Student: Which surface does this 64-residue minibinder cover on the ADP ribosyltransferase domain-containing protein from Actinopolyspora mortivallis?

Target: MALRRYVGEDASTINDTLRNGDAFDREYMSREVEHLRNALDNMPTPENPVVYRDLHVAPENLSKLLDRYVPGETVTEPGFTSASKDLPPEMFGDQPGFERVRMIIDEPKNAVDLEKLNPDEREVLWKNDHRFAVDEVTRDSDGNLKIRLTDVGQKGE

Starting binder: SEEEKRRLRRRIIELLDELLRIAEERGDEKRASMVYAIKYVHGSLKTEEALRLIIEILEEMLAQ

Modelled complex:
Amino acid sequence: MALRRYVGEDASTINDTLRNGDAFDREYMSREVEHLRNALDNMPTPENPVVYRDLHVAPENLSKLLDRYVPGETVTEPGFTSASKDLPPEMFGDQPGFERVRMIIDEPKNAVDLEKLNPDEREVLWKNDHRFAVDEVTRDSDGNLKIRLTDVGQKGE
Amino acid sequence: SEEEKRRLRRRIIELLDELLRIAEERGDEKRASMVYAIKYVHGSLKTEEALRLIIEILEEMLAQ
């Protein structure tokens, strides 16, 4: 047994598996996902009325994003979704050649507040398979894509 | 320094291993779930200060 597997699994591996993995990969990860889901049930709900998720999206992936995030529809996110309580600085996270996408997520009532575990990040986190209603998709004057979302609930609820 | 950060990350892994072993021996599902939550967030820690904070939390858990 490779001890490294139990200790070395991180957020990006978990979420890549949930988003892109086959049934075998997801079954392999299922115990860790279950434990993480249970841990989140014991954490406080954020009081923030809105949180922000900023992304850099490669141009070849932008059309896939926009095909999923359609105003008036609901998106199910198979991975654990993170967001920040703080509005990021305008120049923060600029990456040449990538599209900047800001998700503005209203009423994060089903997220949990991770601040006690990582106070520098002021992070909130949703369980995997969470659903968000897409309220609006716009571009600002600088060309940044803005997607306004509302927290709906877990898949199957 | 990058060398110090690597040392601190190694320490975190050691503590997570120990805590998970203890949680499994005790059948302590709540502790096990908290260990997995810390494991999930620790990869996003970038500064020595954040790494040391997580170590303090893990050491406090170990003392219980």

Tutor: Mainly through its second helix, it covers the target's helical stretch from E32 to A39, the region from Y6 to N15, and the loop around L117 and P119. Every structure and binding effect here comes from prediction, not from laboratory testing.

Student: Which way does the binder substitution K46R shift affinity?

Tutor: Neither way, in the prediction. This loop lysine has no lasting target contact. Arginine forms a salt bridge with target E121 and a backbone hydrogen bond to target D120, but binder L53 loses target P119. We keep the starting design.

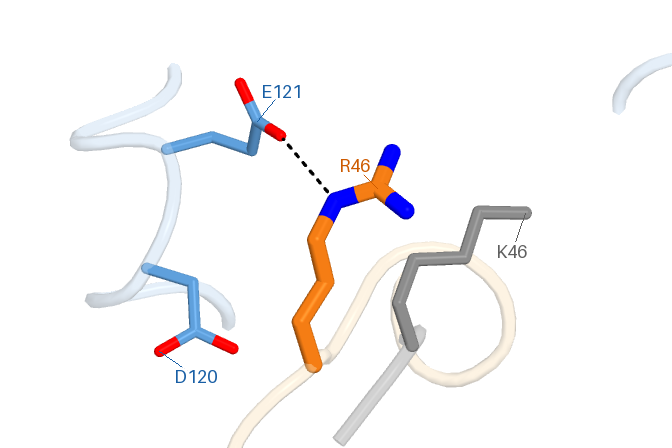
K46R beside target D120 and E121, with the old side chain gray, the new one orange and target residues blue. Throughout, dashed lines are the polar contacts of just the one model drawn; some don't hold up in repeat predictions, and the text doesn't count them.

Student: Does E29L/K39V undermine what the starting design does well?

Tutor: It is predicted to keep pace, though its placement is uncertain, and we leave it aside. In helix 2, E29 only grazes target H35, while K39 bonds to the backbone of target Y6, touches V7 and pairs with E32. Valine cannot form that salt bridge, so the old contacts don't explain the tie.

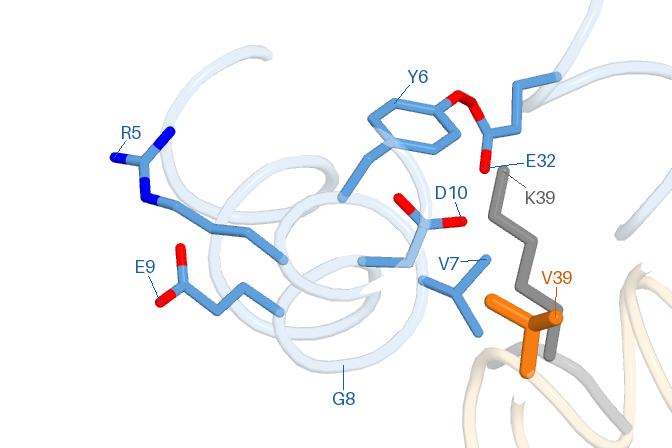
K39V with target Y6, V7 and E32.

Student: Does Y40M favour binding or disfavour it?

Tutor: The model disfavours it. This helix 2 tyrosine nestles among target A11, I14, L36 and L125 and hydrogen-bonds to N15. The mutant has no reliable placement, but methionine lacks both ring and hydroxyl, so it probably suits that pocket less well.

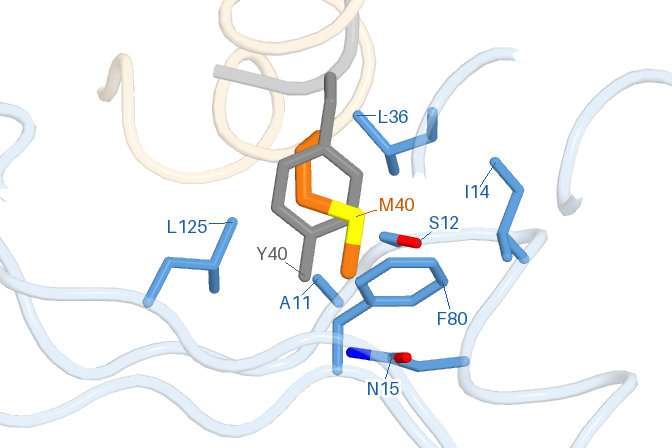
Y40M among target A11, I14, N15, L36 and L125.

Student: Is the I57Q mutant a better binder, worse, or equivalent?

Tutor: Equivalent, as modelled. In helix 3, isoleucine just brushes target K116, and glutamine makes no lasting contact. There seems little to lose here, and I57 stays.

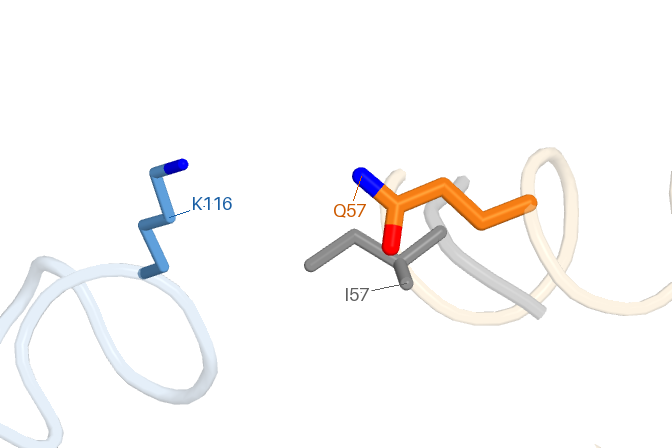
I57Q near target K116.

Student: Does S33D make the association less stable?

Tutor: No, it is predicted to become far more stable, and this is now the best design so far. Like serine, the helix 2 aspartate hydrogen-bonds to target H35 and touches N38 and A39. A charged carboxylate may be a stronger partner for histidine. Binder A32 also gains contact with target H35, and binder K39 presses closer to target E32.

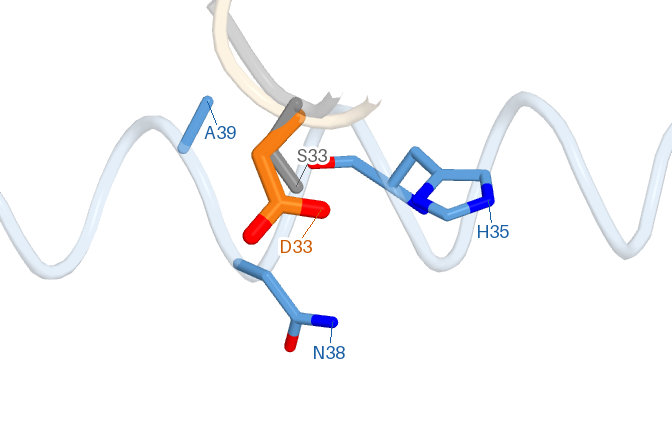
S33D with target H35, N38 and A39.

Student: With D33 in place, which way does A37R/A50Y move affinity?

Tutor: Sharply downward, by prediction. A37 in helix 2 sits lightly against target L36, A39, M43 and L117, and A50 in helix 3 rests on target P119. Either large replacement could crowd the interface, but the mutant cannot be placed reliably, and the pair doesn't separate their effects.

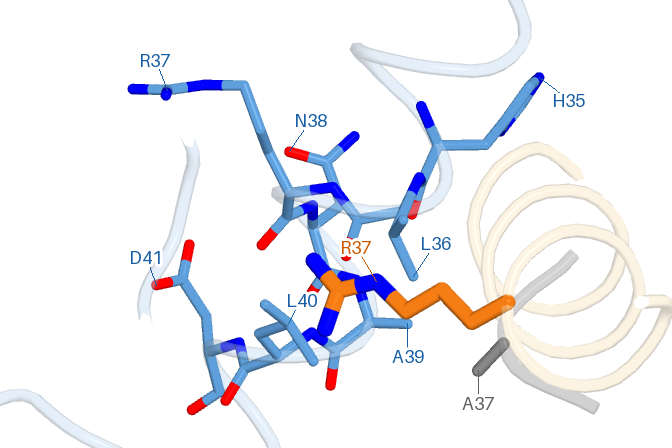
A37R laid onto the earlier design's pose, near target L36, A39 and L40.

Student: Does S44G undermine the best design so far?

Tutor: No, its computed binding keeps pace. Serine, at the end of helix 2, hydrogen-bonds to target N118, whereas glycine only skims N118 and E121. Binder K39 gains a bond to the backbone of target Y6, perhaps compensating. This mutant is not adopted.

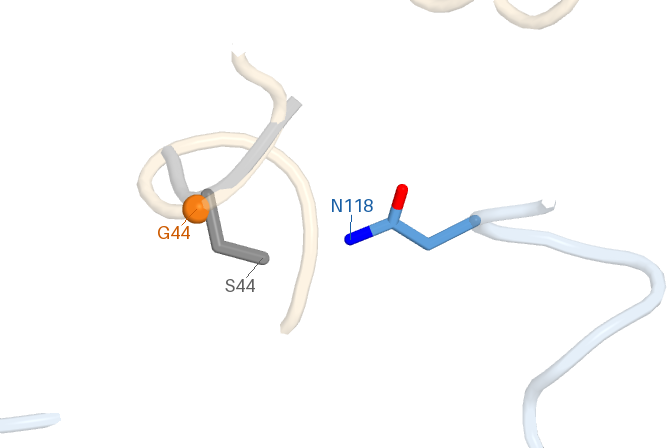
S44G beside target N118.

Student: Is binding favoured or disfavoured by A37K?

Tutor: Strongly disfavoured in the model, with no dependable placement. Alanine faces target L36, A39, M43 and L117, all nonpolar. Burying a lysine's charge there would probably be costly, as it would for the earlier arginine.

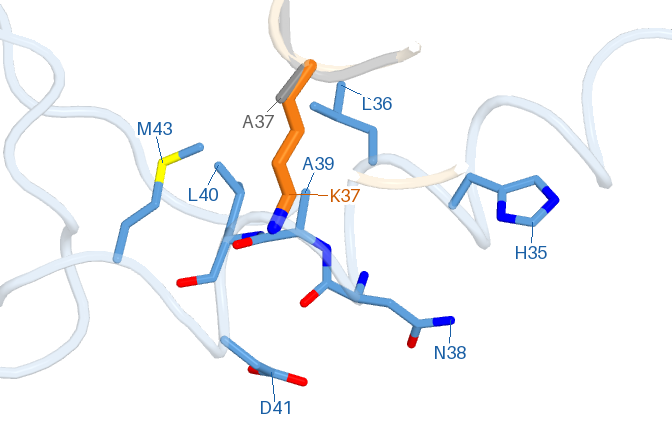
A37K laid onto the earlier design's pose, near target L36, A39 and M43.

Student: How does L19A/S44G rate: better, worse or equivalent?

Tutor: Better, by prediction, so both substitutions join D33 in the best design so far. Position 19, in helix 1, has no lasting target contact with either side chain. Glycine again gives up the bond to target N118, and binder K39 gains contact with target E9. Since S44G alone is neutral, L19A or the combination may be responsible, but the contacts don't show how.

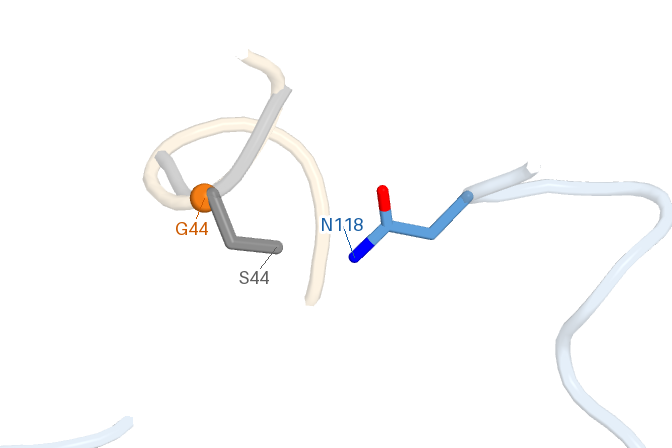
S44G, from the L19A/S44G mutant, beside target N118.

Student: Does A50Y by itself make the complex less stable?

Tutor: Yes, much less stable, as computed. Tyrosine keeps alanine's contact with target P119 and adds D120, but binder M34, T47 and L53 lose their packing against target L117, D120 and P119, respectively. The bulky ring seems to prop the surfaces apart.

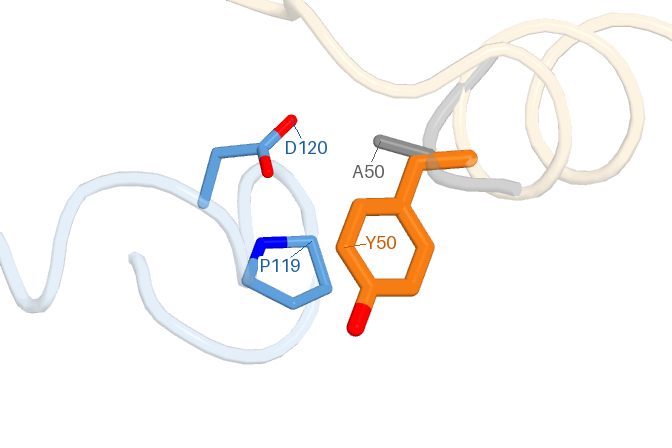
A50Y against target P119 and D120.

Student: Where does T47I/A50I send affinity?

Tutor: Predicted affinity falls steeply, and the placement is uncertain. Binder T47, in a loop, hydrogen-bonds to target D120 through both backbone and side chain. Isoleucine removes its hydroxyl, while the other isoleucine adds bulk where alanine meets target P119. Either could be responsible.

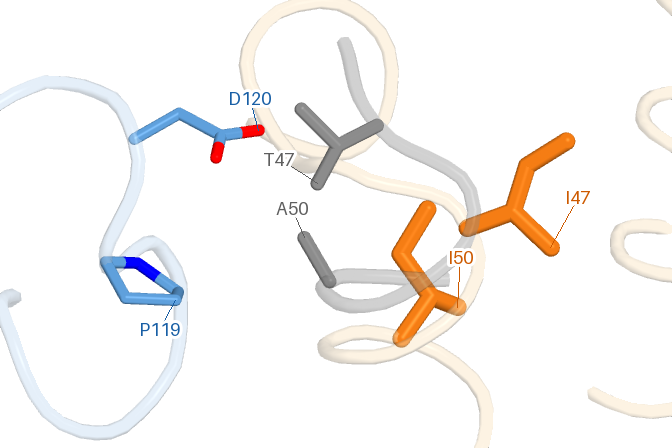
T47I and A50I laid onto the earlier design's pose, with target P119 and D120.

Student: Does E24K/V41F undermine the existing interface?

Tutor: Yes, severely in the prediction, which offers no trustworthy arrangement. E24 in helix 1 forms a salt bridge with target R31, which lysine would tend to repel. V41 in helix 2 rests against target L117, where phenylalanine may be too large. We cannot apportion the loss.

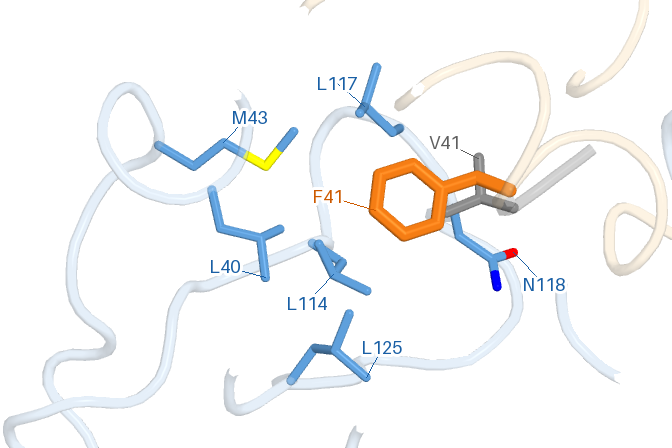
V41F among target L114, L117 and N118.

Student: Does V41K/K46H help binding or hinder it?

Tutor: It is expected to hinder it greatly. K41 trades valine's contact with target L117 for salt bridges to E121 and E123. Binder K46 by now bonds to target D120 and pairs with E121, whereas histidine only grazes E121. Binder M34 and A50 also lose target L117 and P119. Whichever substitution matters more, the new salt bridges apparently cannot cover the losses.

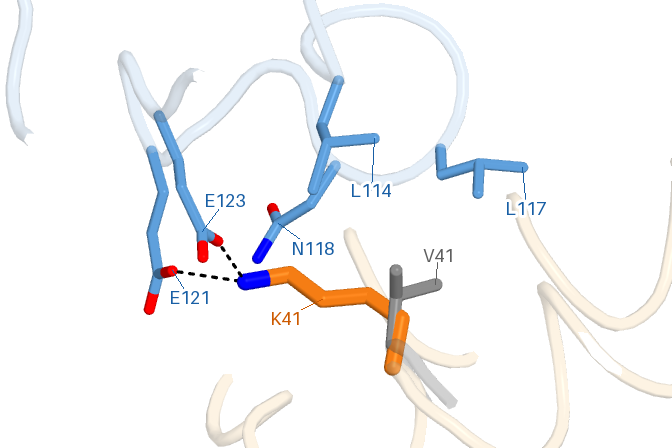
V41K with target L117, E121 and E123.

Student: On the current design, is K46R better, worse or equivalent?

Tutor: Equivalent again, the model suggests. Arginine preserves lysine's backbone bond to target D120 and salt bridge to E121, and lies closer against both. Binder Y40 gains target F80, while binder Y36 loses a bond to target R31. Either positive side chain seems to serve, and lysine stays.

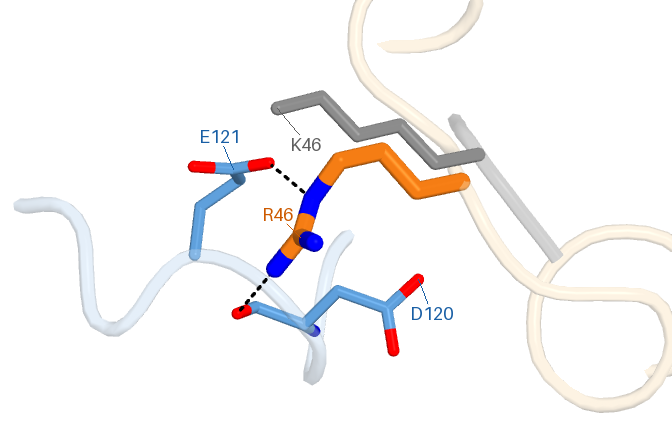
K46R beside target D120 and E121.

Student: Does Y40F/I54F destabilize the association?

Tutor: Yes, it is predicted to be far less stable, with no clear placement. F40 retains the ring but lacks the hydroxyl that bonds to target N15. In helix 3, F54 adds bulk where isoleucine meets target L117. The hydroxyl may matter, but this pair cannot establish that.

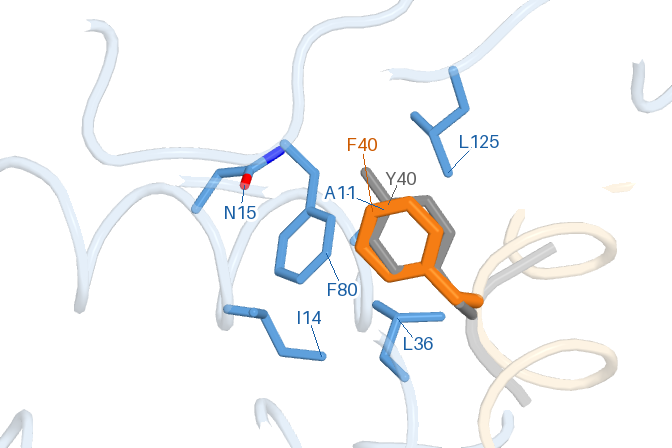
Y40F among target A11, I14, N15, L36 and L125.

Student: In which direction does K39H push affinity?

Tutor: Neither; it likely stays about the same. Lysine touches target E9 and pairs with E32, while histidine only brushes G8, D10 and E32. Other contacts shuffle, with binder M34 gaining target M43 and binder A50 losing target P119. The salt bridge looks dispensable, though K39 stays.

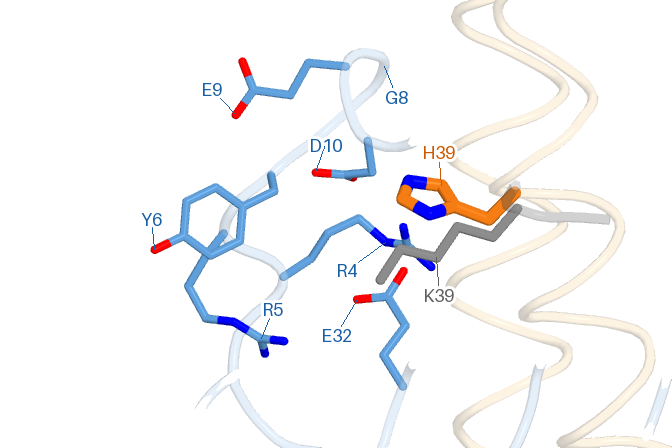
K39H near target G8, E9, D10 and E32.

Student: Does A37L undermine the best design so far?

Tutor: No, it builds on it in the prediction and takes its place. Where alanine makes only light contact, leucine settles against target L36, A39, L40, M43, L114 and L117. It seems to fill a hydrophobic hollow without bringing the charge of lysine or arginine. Binder L20 and Y36 also gain target V7, although the salt bridge from binder E24 to target R31 is among the contacts lost.

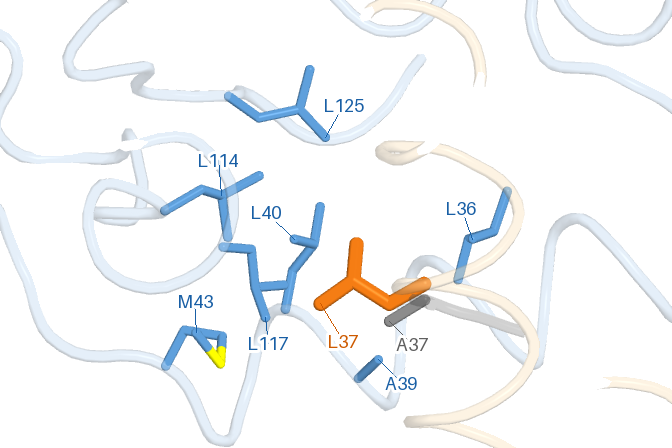
A37L among target L36, A39, L40, M43, L114 and L117.

Student: From there, does L37T favour or disfavour binding?

Tutor: The prediction strongly disfavours it, and the placement becomes uncertain. Threonine is shorter, partly polar and less suited to a helix. It probably cannot reproduce leucine's reach to target L40, M43 and L114.

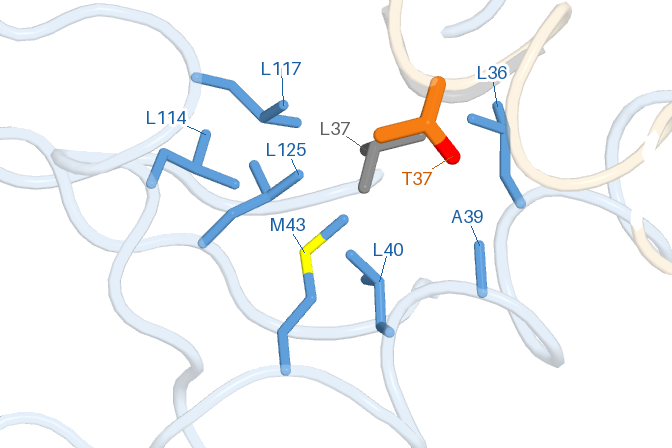
L37T among target L36, L40, M43, L114 and L117.

Student: Does G44H give a better, worse or equivalent binder?

Tutor: An equivalent one, as modelled. Glycine just skims target E121, while histidine leans on and hydrogen-bonds to target E123. Binder K39 gains target D10, but binder Y36 loses target V7. As with serine, a hydrogen bond here brings no evident advantage, and glycine stays.

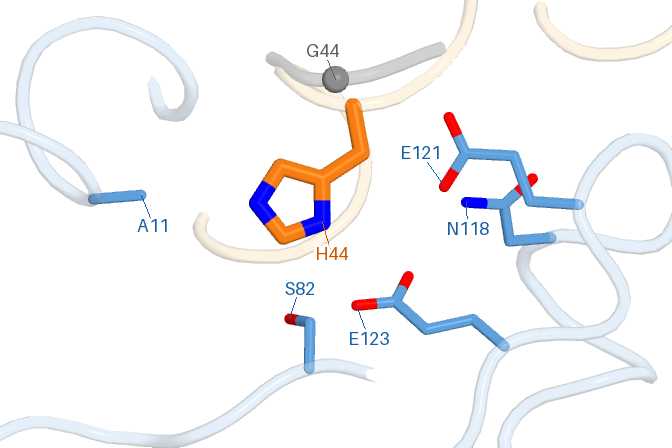
G44H near target E121 and E123.

Student: Which design comes out best overall?

Tutor: The one carrying L19A/S33D/A37L/S44G. It is predicted to bind far better than the start, with a confidently modelled interface.

Final binder: SEEEKRRLRRRIIELLDEALRIAEERGDEKRADMVYLIKYVHGGLKTEEALRLIIEILEEMLAQ

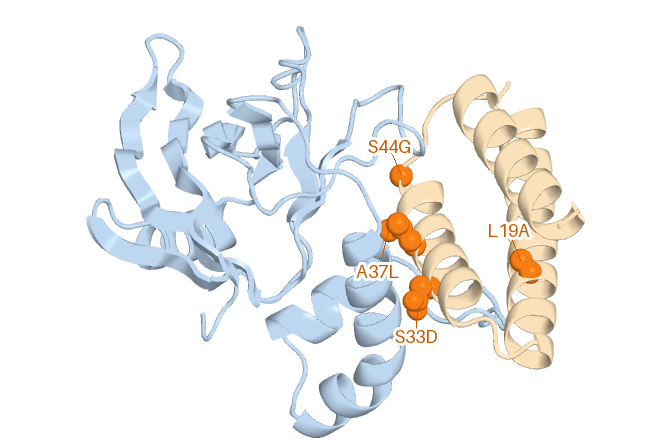
The whole final complex, with the target pale blue, the binder pale orange and side chains that differ from the start as orange spheres.

Student: So what does this target want from a binder?

Tutor: The predictions favour an interface carried by helix 2: aspartate at binder position 33 for target H35, leucine at 37 for the hydrophobic hollow, and tyrosine at 40 for the pocket beside target N15. They favour a small alanine at 50, facing target P119. Binder V41 and I54 against target L117, and binder T47 at target D120, look worth keeping, although they change only in paired substitutions. Binder positions 39, 44 and 57 appear tolerant, and 46 accepts lysine or arginine.

The predictions argue against charged or small polar side chains at 37, methionine at 40 and bulk at 50. Extra polar contacts around the rim bring no clear predicted gain, and seem a poor trade for nonpolar packing.